User: The target is the reverse transcriptase zinc-binding domain-containing protein from Brachypodium distachyon.

Target sequence: MTLKTGDDNHCVLCQLRVLEDWQHLFFSCVFSRRIWAFLQIDWCSGPSIDVVVQRTVISFGHPFLFEVVAFACWHIWKQRNGPIFADVAPSFRSWRVAFVHDLSLLKHRFKPGLVTRFTAWLDSLLYDTCNSTVGLVGFNKLL

Starting minibinder sequence: MSKKEIAKLYEAHEEKMEAELYKFAAKITKQGDKNGLKQLFELLEKAMKKDKEDYKMFKKAKK

Predicted structure:
Amino acid sequence: MTLKTGDDNHCVLCQLRVLEDWQHLFFSCVFSRRIWAFLQIDWCSGPSIDVVVQRTVISFGHPFLFEVVAFACWHIWKQRNGPIFADVAPSFRSWRVAFVHDLSLLKHRFKPGLVTRFTAWLDSLLYDTCNSTVGLVGFNKLL
Amino acid sequence: MSKKEIAKLYEAHEEKMEAELYKFAAKITKQGDKNGLKQLFELLEKAMKKDKEDYKMFKKAKK
């Protein structure tokens, strides 16, 4: 039985009733997998975390993977806390709005050459969203 | 503790976690490499364990 005294250890982001540990919350949960797919980050199953990370760094191909992953995880954490403390359902759109906002602020700390690359990468993600039924340019400000 | 007091304590812990994450990111901002991500994963694991331990203590304090 996975239920214990307190029995609040289930992940609130998915309906699989999985015990919530850091690997599930941030990476294995269907909510979080949708986020990594949006970011075009493929965490493969590997024999060790070292191999998975090394392959992901190479596959991502930009020198800001760490910052992207760090802020993505922070906003997954905030999405997890919404249902627990504020009766707010988790939302990919609210995650994306908050994530893009923080990344837009982060770019002011990059050197100019990196800012150009980062901005192009971020715009490419939002362009794919704008090719949906809505099709809005500058979508990151209008969620 | 009431539900409101527990929520306030969790908001305070979220603010601390956010501050530590930003400090950590600033410290290794030029590292999108294997070591930086491994350190991030260790931070996430520790923060979640701490959060669950704090929540258990808050529940016991209610009784």
């Amino acid at each position: 039985m996975t239920l214990k005294t307190g029995d609040d250890n289930h992940c609130v982001l998915c309906q699989l009733r999985v015990l919530e540990d850091w690997q599930h919350l941030f990476f294995s949960c269907v909510f979080s997998r949708r986020i990594w797919a949006f970011l075009q980050i493929d965490w493969c199953s590997g024999p060790s975390i070292d191999v998975v990370v090394q392959r992901t760094v190479i596959s991502f191909g930009h020198p800001f993977l760490f910052e992207v992953v760090a802020f993505a995880c922070w906003h997954i954490w905030k999405q997890r806390n919404g249902p627990i403390f504020a009766d707010v359902a988790p939302s990919f759109r609210s995650w994306r709005v908050a994530f893009v906002h923080d990344l837009s602020l982060l770019k002011h700390r990059f050197k100019p050459g990196l800012v150009t690359r980062f901005t192009a990468w971020l715009d490419s993600l939002l362009y794919d969203t704008c090719n949906s039924t809505v099709g809005l340019v500058g979508f990151n400000k209008l969620l | 503790m009431s539900k409101k007091e527990i929520a306030k304590l969790y908001e305070a812990h979220e603010e601390k976690m956010e501050a530590e994450l930003y400090k950590f990111a600033a410290k290794i901002t030029k590292q999108g490499d294997k070591n930086g991500l491994k350190q991030l994963f260790e931070l996430l694991e520790k923060a979640m364990k701490k959060d669950k331990e704090d929540y258990k203590m808050f529940k016991k304090a209610k009784k």

All structures and binding effects discussed here come from computation, not from laboratory measurement.

Would L44V likely compromise the binder's hold on the target?

Expert: Yes, the predicted hold weakens. Leu44, in the binder's second helix, rests against the target's Phe26 and Cys73. With valine, the mutant has no reliably modelled binding position, perhaps because the shorter side chain cannot fill this hydrophobic site. The starting design remains the parent sequence.

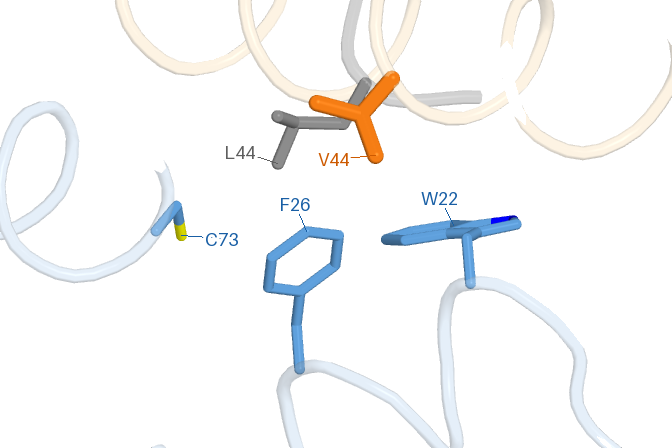
L44V beside the target's Trp22, Phe26 and Cys73, with the old side chain in gray, the new one in orange and target residues in blue. Each close-up shows one of several predicted models, with close polar atoms joined by dashes; a bond that most other predictions lack is treated as absent in the text.

User: Does T29Q impair binding to the target?

Expert: No, predicted binding is left intact. Thr29, in the binder's first helix, only grazes the target's Glu67, whereas the longer glutamine hydrogen-bonds to it. That brings no clear benefit, and the change is not kept.

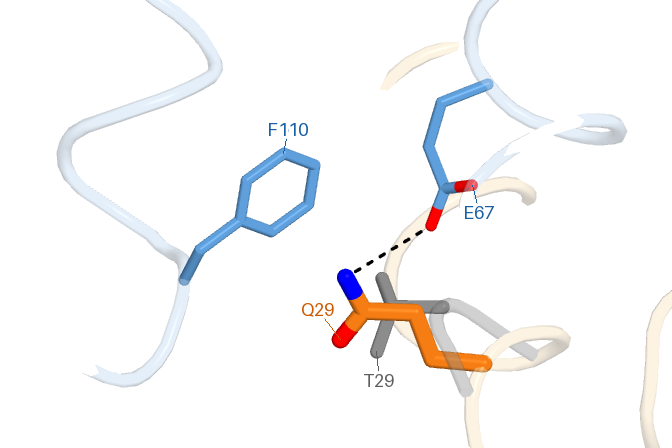
T29Q with the target's Glu67 and Phe110.

User: Do Y22H, F24L, L40Y and F41N together leave binding intact?

Expert: No, they are predicted to impair it, and no dependable complex emerges. In the parent sequence, Tyr22 touches the target's Phe71, Phe24 and Leu40 meet its Phe66, and Phe41 sits among its Trp22, Phe27, Trp43, Ile49 and Val53. Polar asparagine seems ill-suited to that oily pocket, but no change is tested alone. All are dropped.

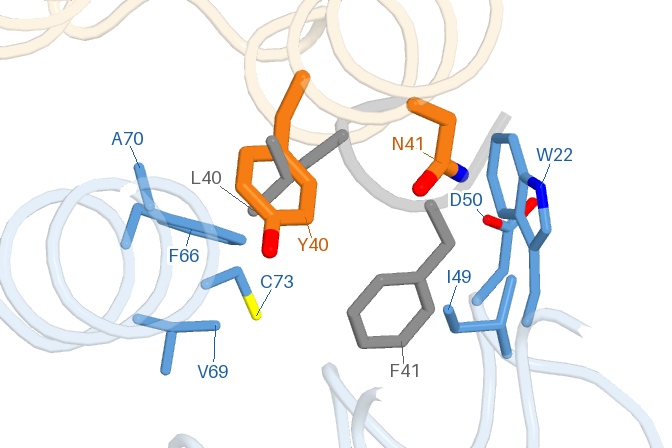
F41N and L40Y near the target's Trp22, Ile49, Phe66 and Val69.

User: Indicate whether E18D with Y55M raises, lowers or preserves binding.

Expert: The pair preserves predicted binding. The binder's Asp18 still lies against the target's Trp74, adds a hydrogen bond to it, and avoids Glu18's closeness to the like-charged target Asp102. Met55 reaches the target's Phe85, where Tyr55 has no lasting contact. These apparent gains make little difference, so the parent sequence stands.

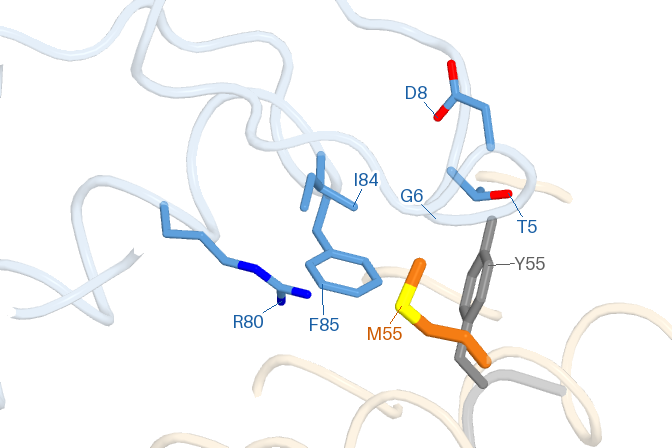
Y55M near the target's Arg80, Ile84 and Phe85.

User: Would K52H with Y55R likely compromise the hold?

Expert: Unlikely; the predicted hold tightens. The binder's Lys52 forms a salt bridge with the target's Glu20 but sits near its positive Arg80. His52 hydrogen-bonds to Glu20 instead and touches the target's Asn9. Arg55 lays its long side chain against the target's Ile84 and Phe85, though it brings its own charge near Arg80. Either change could be responsible, and this mutant becomes the parent sequence.

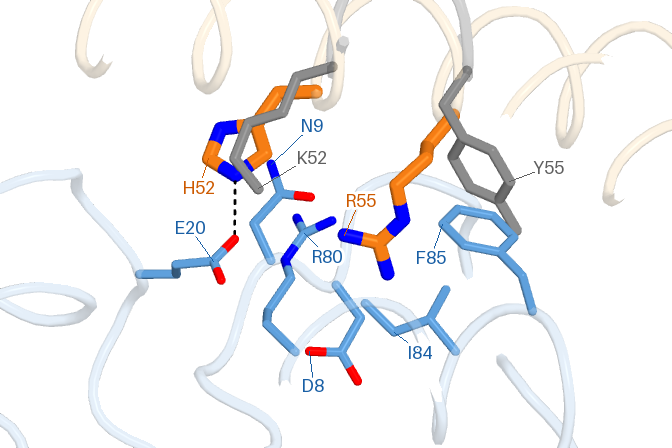
Y55R and K52H among the target's Asn9, Glu20, Arg80, Ile84 and Phe85.

User: Do Y10N and E45D impair binding?

Expert: No, modelled binding is about the same. Despite their smaller size, the binder's Asn10 still meets the target's Phe85, and Asp45 still meets its Trp22. Neither contact seems to need the larger residue. The changes are not carried forward.

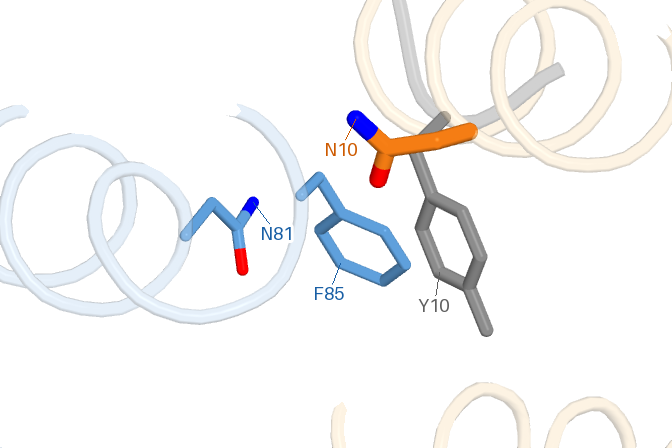
Y10N beside the target's Asn81 and Phe85.

User: Do L21I, A26S, L37F and L44F leave binding intact?

Expert: Yes, and they are predicted to improve it. The binder's Phe44 keeps leucine's contacts with the target's Phe26 and Cys73 and extends to Trp74 and Trp77. Ile21 adds the target's Ala70 and Phe71 to its Trp74 contact. Phe37 occupies the same patch as leucine, on the target's Val53, Leu65, Phe66 and Val69, while Ser26, like alanine, only brushes its Arg109. Fuller hydrophobic packing is a plausible cause, though the credit cannot be divided. This is the new parent sequence.

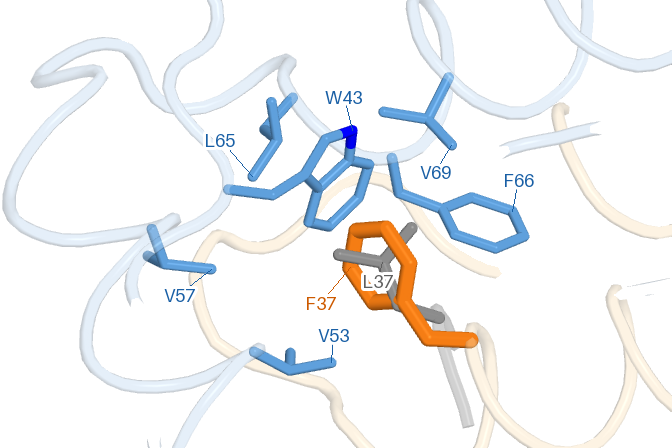
L37F against the target's Val53, Leu65, Phe66 and Val69.

User: Does K59R raise, lower or preserve binding?

Expert: It preserves it in the prediction. Near the end of the binder's second helix, Lys59 skims the target's Asp8, while arginine hydrogen-bonds to the backbone of its Gly6 and Asp7. Exposed bonds like these compete with water, which may be why they add little. Lysine stays.

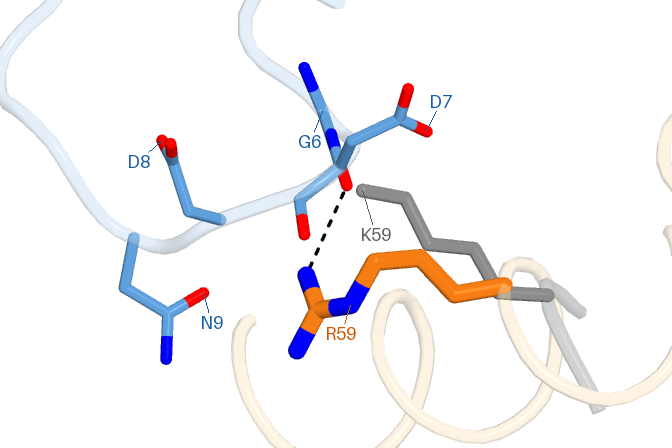
K59R alongside the target's Gly6, Asp7, Asp8 and Asn9.

User: Would F44L with H52V likely compromise the hold?

Expert: Yes, a weaker hold is expected. Returning binder position 44 to leucine gives up the target's Trp74 and Trp77. Val52 loses histidine's contacts with the target's Asn9 and Glu20, and cannot hydrogen-bond through its side chain. Either loss could matter, and the parent sequence keeps Phe44 and His52.

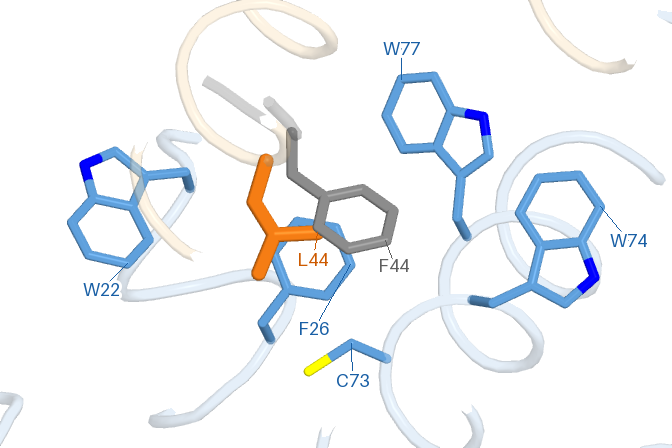
F44L among the target's Phe26, Cys73, Trp74 and Trp77.

User: Does D54W impair binding?

Expert: No, it greatly improves predicted binding. Asp54, in the binder's second helix, has no persistent partner on the target, whereas tryptophan settles against the target's Phe85. Its broad ring probably shields that hydrophobic side chain from water. The binder's Glu18 and Thr29 also gain hydrogen bonds to the target's Trp74 and Glu67, respectively. This mutant becomes the parent sequence.

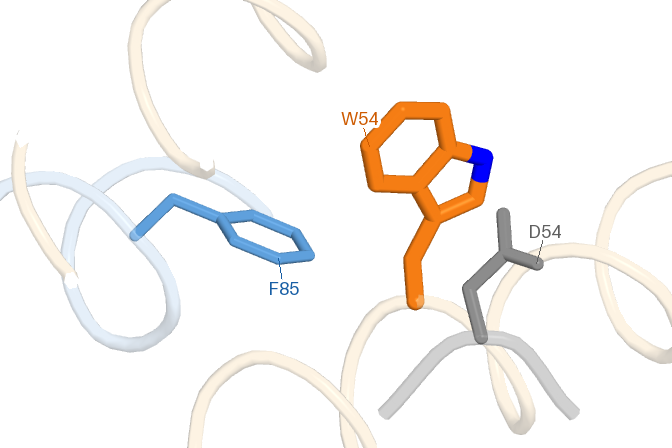
D54W with the target's Phe85.

User: Do M17V, E18L, D51Q and F58L leave binding intact?

Expert: No, predicted binding falls sharply. The binder's Val17 keeps the target's Trp74 but loses methionine's reach to Trp77. Leu18 forfeits the hydrogen bond to Trp74 and a salt bridge with the target's Lys78. Gln51 replaces a salt bridge to the target's Arg80 with a hydrogen bond, while Leu58 still touches its Phe85. Lost charge pairing and packing may both contribute. None of the changes is kept.

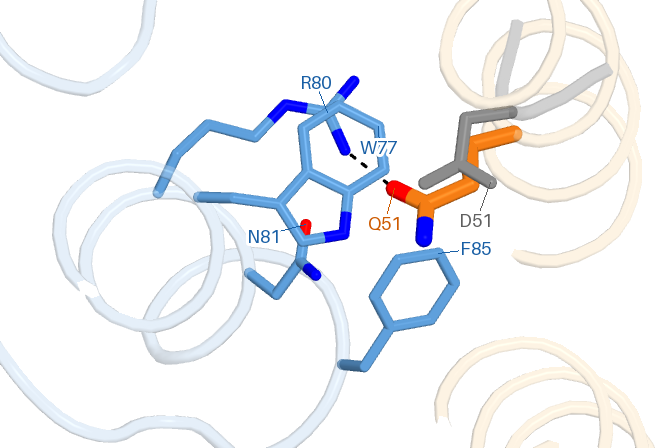
D51Q near the target's Trp77, Arg80, Asn81 and Phe85.

User: Does Y10N alone raise, lower or preserve binding?

Expert: It preserves computed binding. Like Tyr10, the binder's Asn10 hydrogen-bonds to the target's Asn81 and touches its Phe85, so the aromatic ring appears dispensable. With nothing clearly gained, the parent sequence keeps tyrosine.

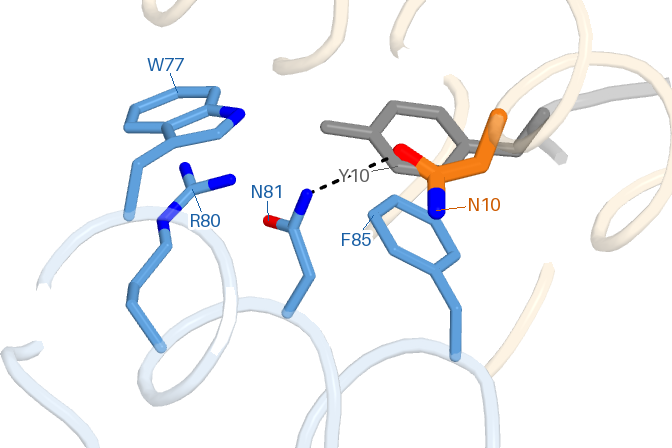
Y10N near the target's Trp77, Arg80, Asn81 and Phe85.

User: Would I28L, D33Y, F44T and M48S likely compromise the hold?

Expert: Yes, the modelled hold is far weaker. The binder's Thr44 loses the target's Cys73, Trp74 and Trp77, and Ser48 loses its Asp21 and Leu25. Both form new hydrogen bonds, to the target's Trp22 and Glu20 respectively, but small polar side chains probably leave this hydrophobic region underfilled. Leu28 retains the target's Phe66, and Tyr33, in the binder's loop, gains its Val57, Pro63 and Phe66, without rescuing the mutant. The set is discarded.

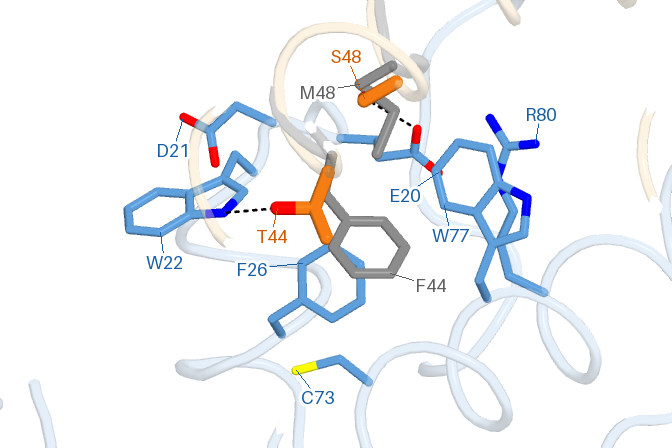
M48S and F44T near the target's Glu20, Trp22, Phe26, Cys73 and Trp77.

User: Does Y10N with K56R impair binding?

Expert: No, binding is predicted to stay intact. The binder's Asn10 again keeps the target's Asn81 and Phe85. Arg56 forms a salt bridge with the target's Asp8, where Lys56 has no stable contact. As at position 59, an added link to this target loop brings no evident advantage, and the parent sequence is unchanged.

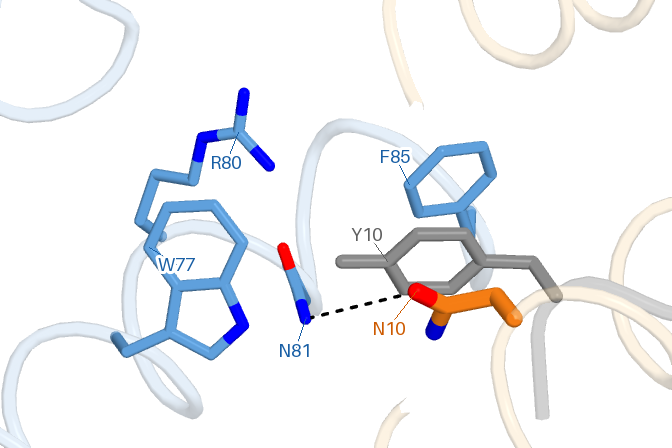
Y10N with the target's Asn81 and Phe85 and nearby Trp77 and Arg80.

User: Does A25I leave binding intact?

Expert: Yes, and it improves predicted binding. Ala25, in the binder's first helix, touches only the target's Phe71, while isoleucine also reaches its Phe66 and Ala70. The larger nonpolar side chain likely fills space that alanine leaves empty. This mutant is now the parent sequence.

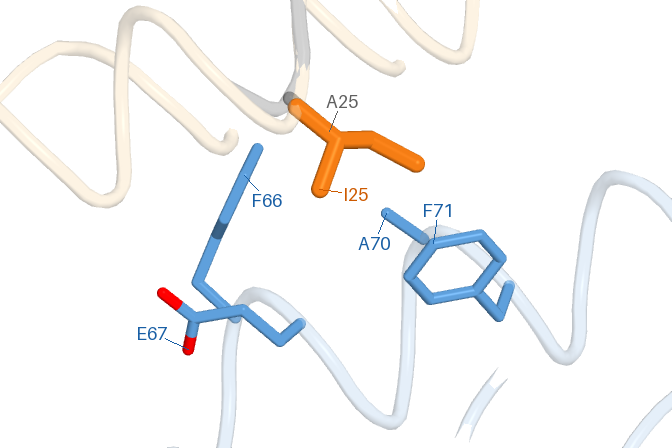
A25I among the target's Phe66, Glu67, Ala70 and Phe71.

User: Indicate whether E14L with E18L raises, lowers or preserves binding.

Expert: The pair lowers predicted binding. Both binder leucines still touch the target's Trp74, and Leu18 adds its Phe71. However, Glu14's hydrogen bond to the target's Asn81 disappears, as do Glu18's hydrogen bond to Trp74 and salt bridge with Lys78. This side of the site seems to favor residues that can both pack and make polar bonds. The glutamates stay.

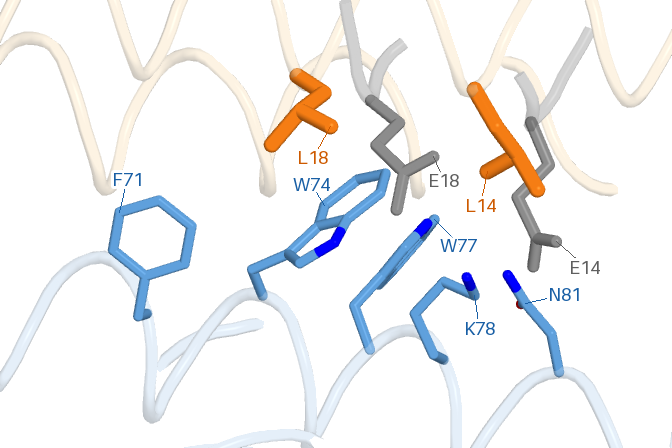
E14L and E18L near the target's Phe71, Trp74, Lys78 and Asn81.

User: Would M48L likely compromise the hold?

Expert: Unlikely; the predicted hold stays about the same. The binder's Leu48 keeps methionine's contacts with the target's Glu20, Asp21 and Trp77 and trades Leu25 for Trp22. A nonpolar side chain of similar size apparently serves equally well. The parent sequence retains methionine.

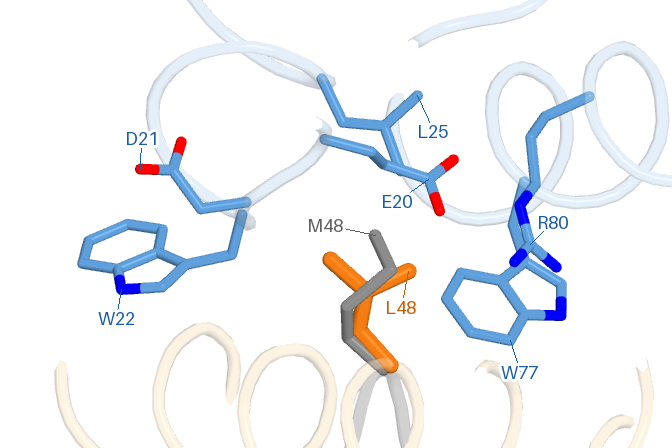
M48L among the target's Glu20, Asp21, Trp22, Leu25 and Trp77.

User: Do I21Q, L40R, R55V and F58L impair binding?

Expert: Yes, predicted binding is severely impaired, and the binder shifts on the target. Gln21 still meets the target's Trp74, but Arg40 loses leucine's contacts with its Phe66 and Ala70, a nonpolar patch that probably resists a charge. Val55 gives up arginine's links to the target's Asn9, His10, Glu20 and Ile84 and touches Gly6 instead. Leu58 moves from the target's Phe85 to its Leu3. With the whole binder displaced, no single cause can be picked out, and all the changes are dropped.

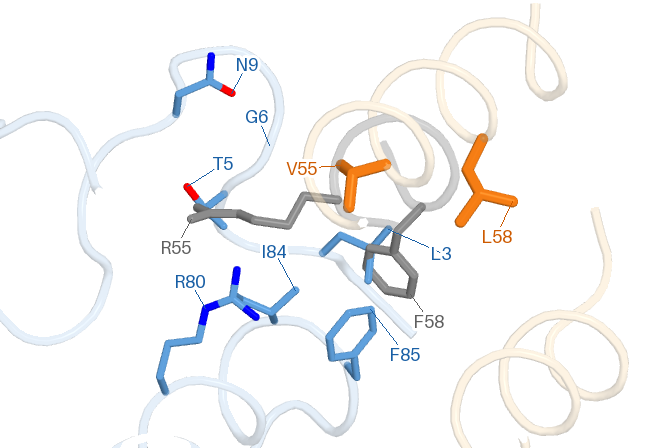
R55V and F58L near the target's Leu3, Gly6, Asn9, Ile84 and Phe85.

User: Does K59P leave binding intact?

Expert: No, it is predicted to impair binding. The binder's Lys59 only grazes the target's Thr5, so losing that contact explains little. Proline lacks the backbone hydrogen a helix needs and may distort the end of the second helix. In keeping with that, the binder's Arg55 loses the target's Asn9, and Asp51 no longer packs against its Arg80. Lysine is retained.

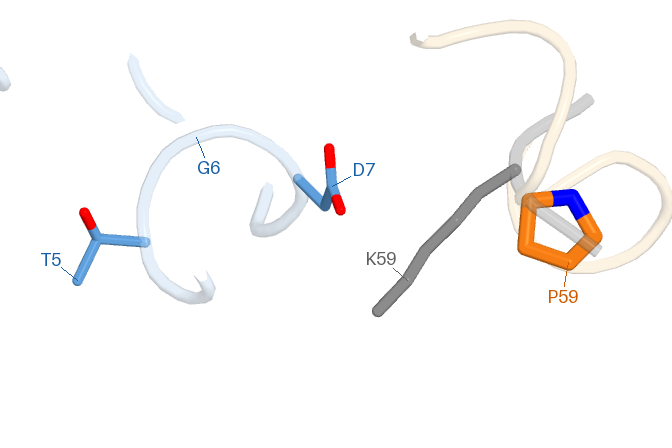
K59P near the target's Thr5, Gly6 and Asp7.

User: Which design is best overall, and what does this target want from a binder?

Expert: The best is the current parent sequence, carrying L21I, A25I, A26S, L37F, L44F, K52H, D54W and Y55R. Its interface is modelled with confidence, and its predicted binding is far better than that of the starting design.

Final sequence: MSKKEIAKLYEAHEEKMEAEIYKFISKITKQGDKNGFKQLFELFEKAMKKDHEWRKMFKKAKK

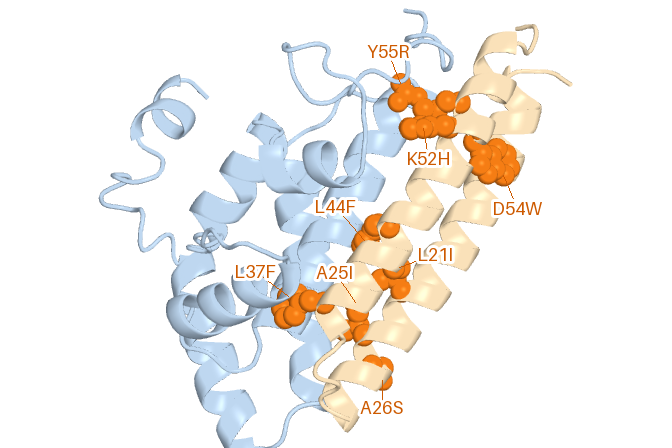
The whole final complex, with the target in pale blue, the binder in pale orange and side chains that differ from the start as orange spheres.

The predictions favor two helices that cover the target's aromatic surface with large nonpolar side chains. The clearest single gains are tryptophan at binder position 54, against the target's Phe85, and isoleucine at 25, against its Phe66, Ala70 and Phe71. Position 44 appears to need bulk, with phenylalanine spanning the target's Phe26, Cys73, Trp74 and Trp77. The binder's Met17, Ile21, Phe24, Ile28, Phe37, Leu40, Phe41 and Phe58 complete the hydrophobic face, and either methionine or leucine suits position 48.

Around that face, the predictions favor matched polar partners: the binder's Glu14 with the target's Asn81, Glu18 with Trp74 and Lys78, Asp51 with Arg80, and His52 and Arg55 with Glu20. Evidence for these comes mainly from combined changes. Binder position 10 accepts tyrosine or asparagine, while arginine at 56 or 59 offers no clear gain.

The predictions argue against small side chains at binder position 44, proline at 59, and replacing both Glu14 and Glu18 with leucine. Polar or charged residues at 40, 41 and 48 also look risky, although they appear only alongside other changes.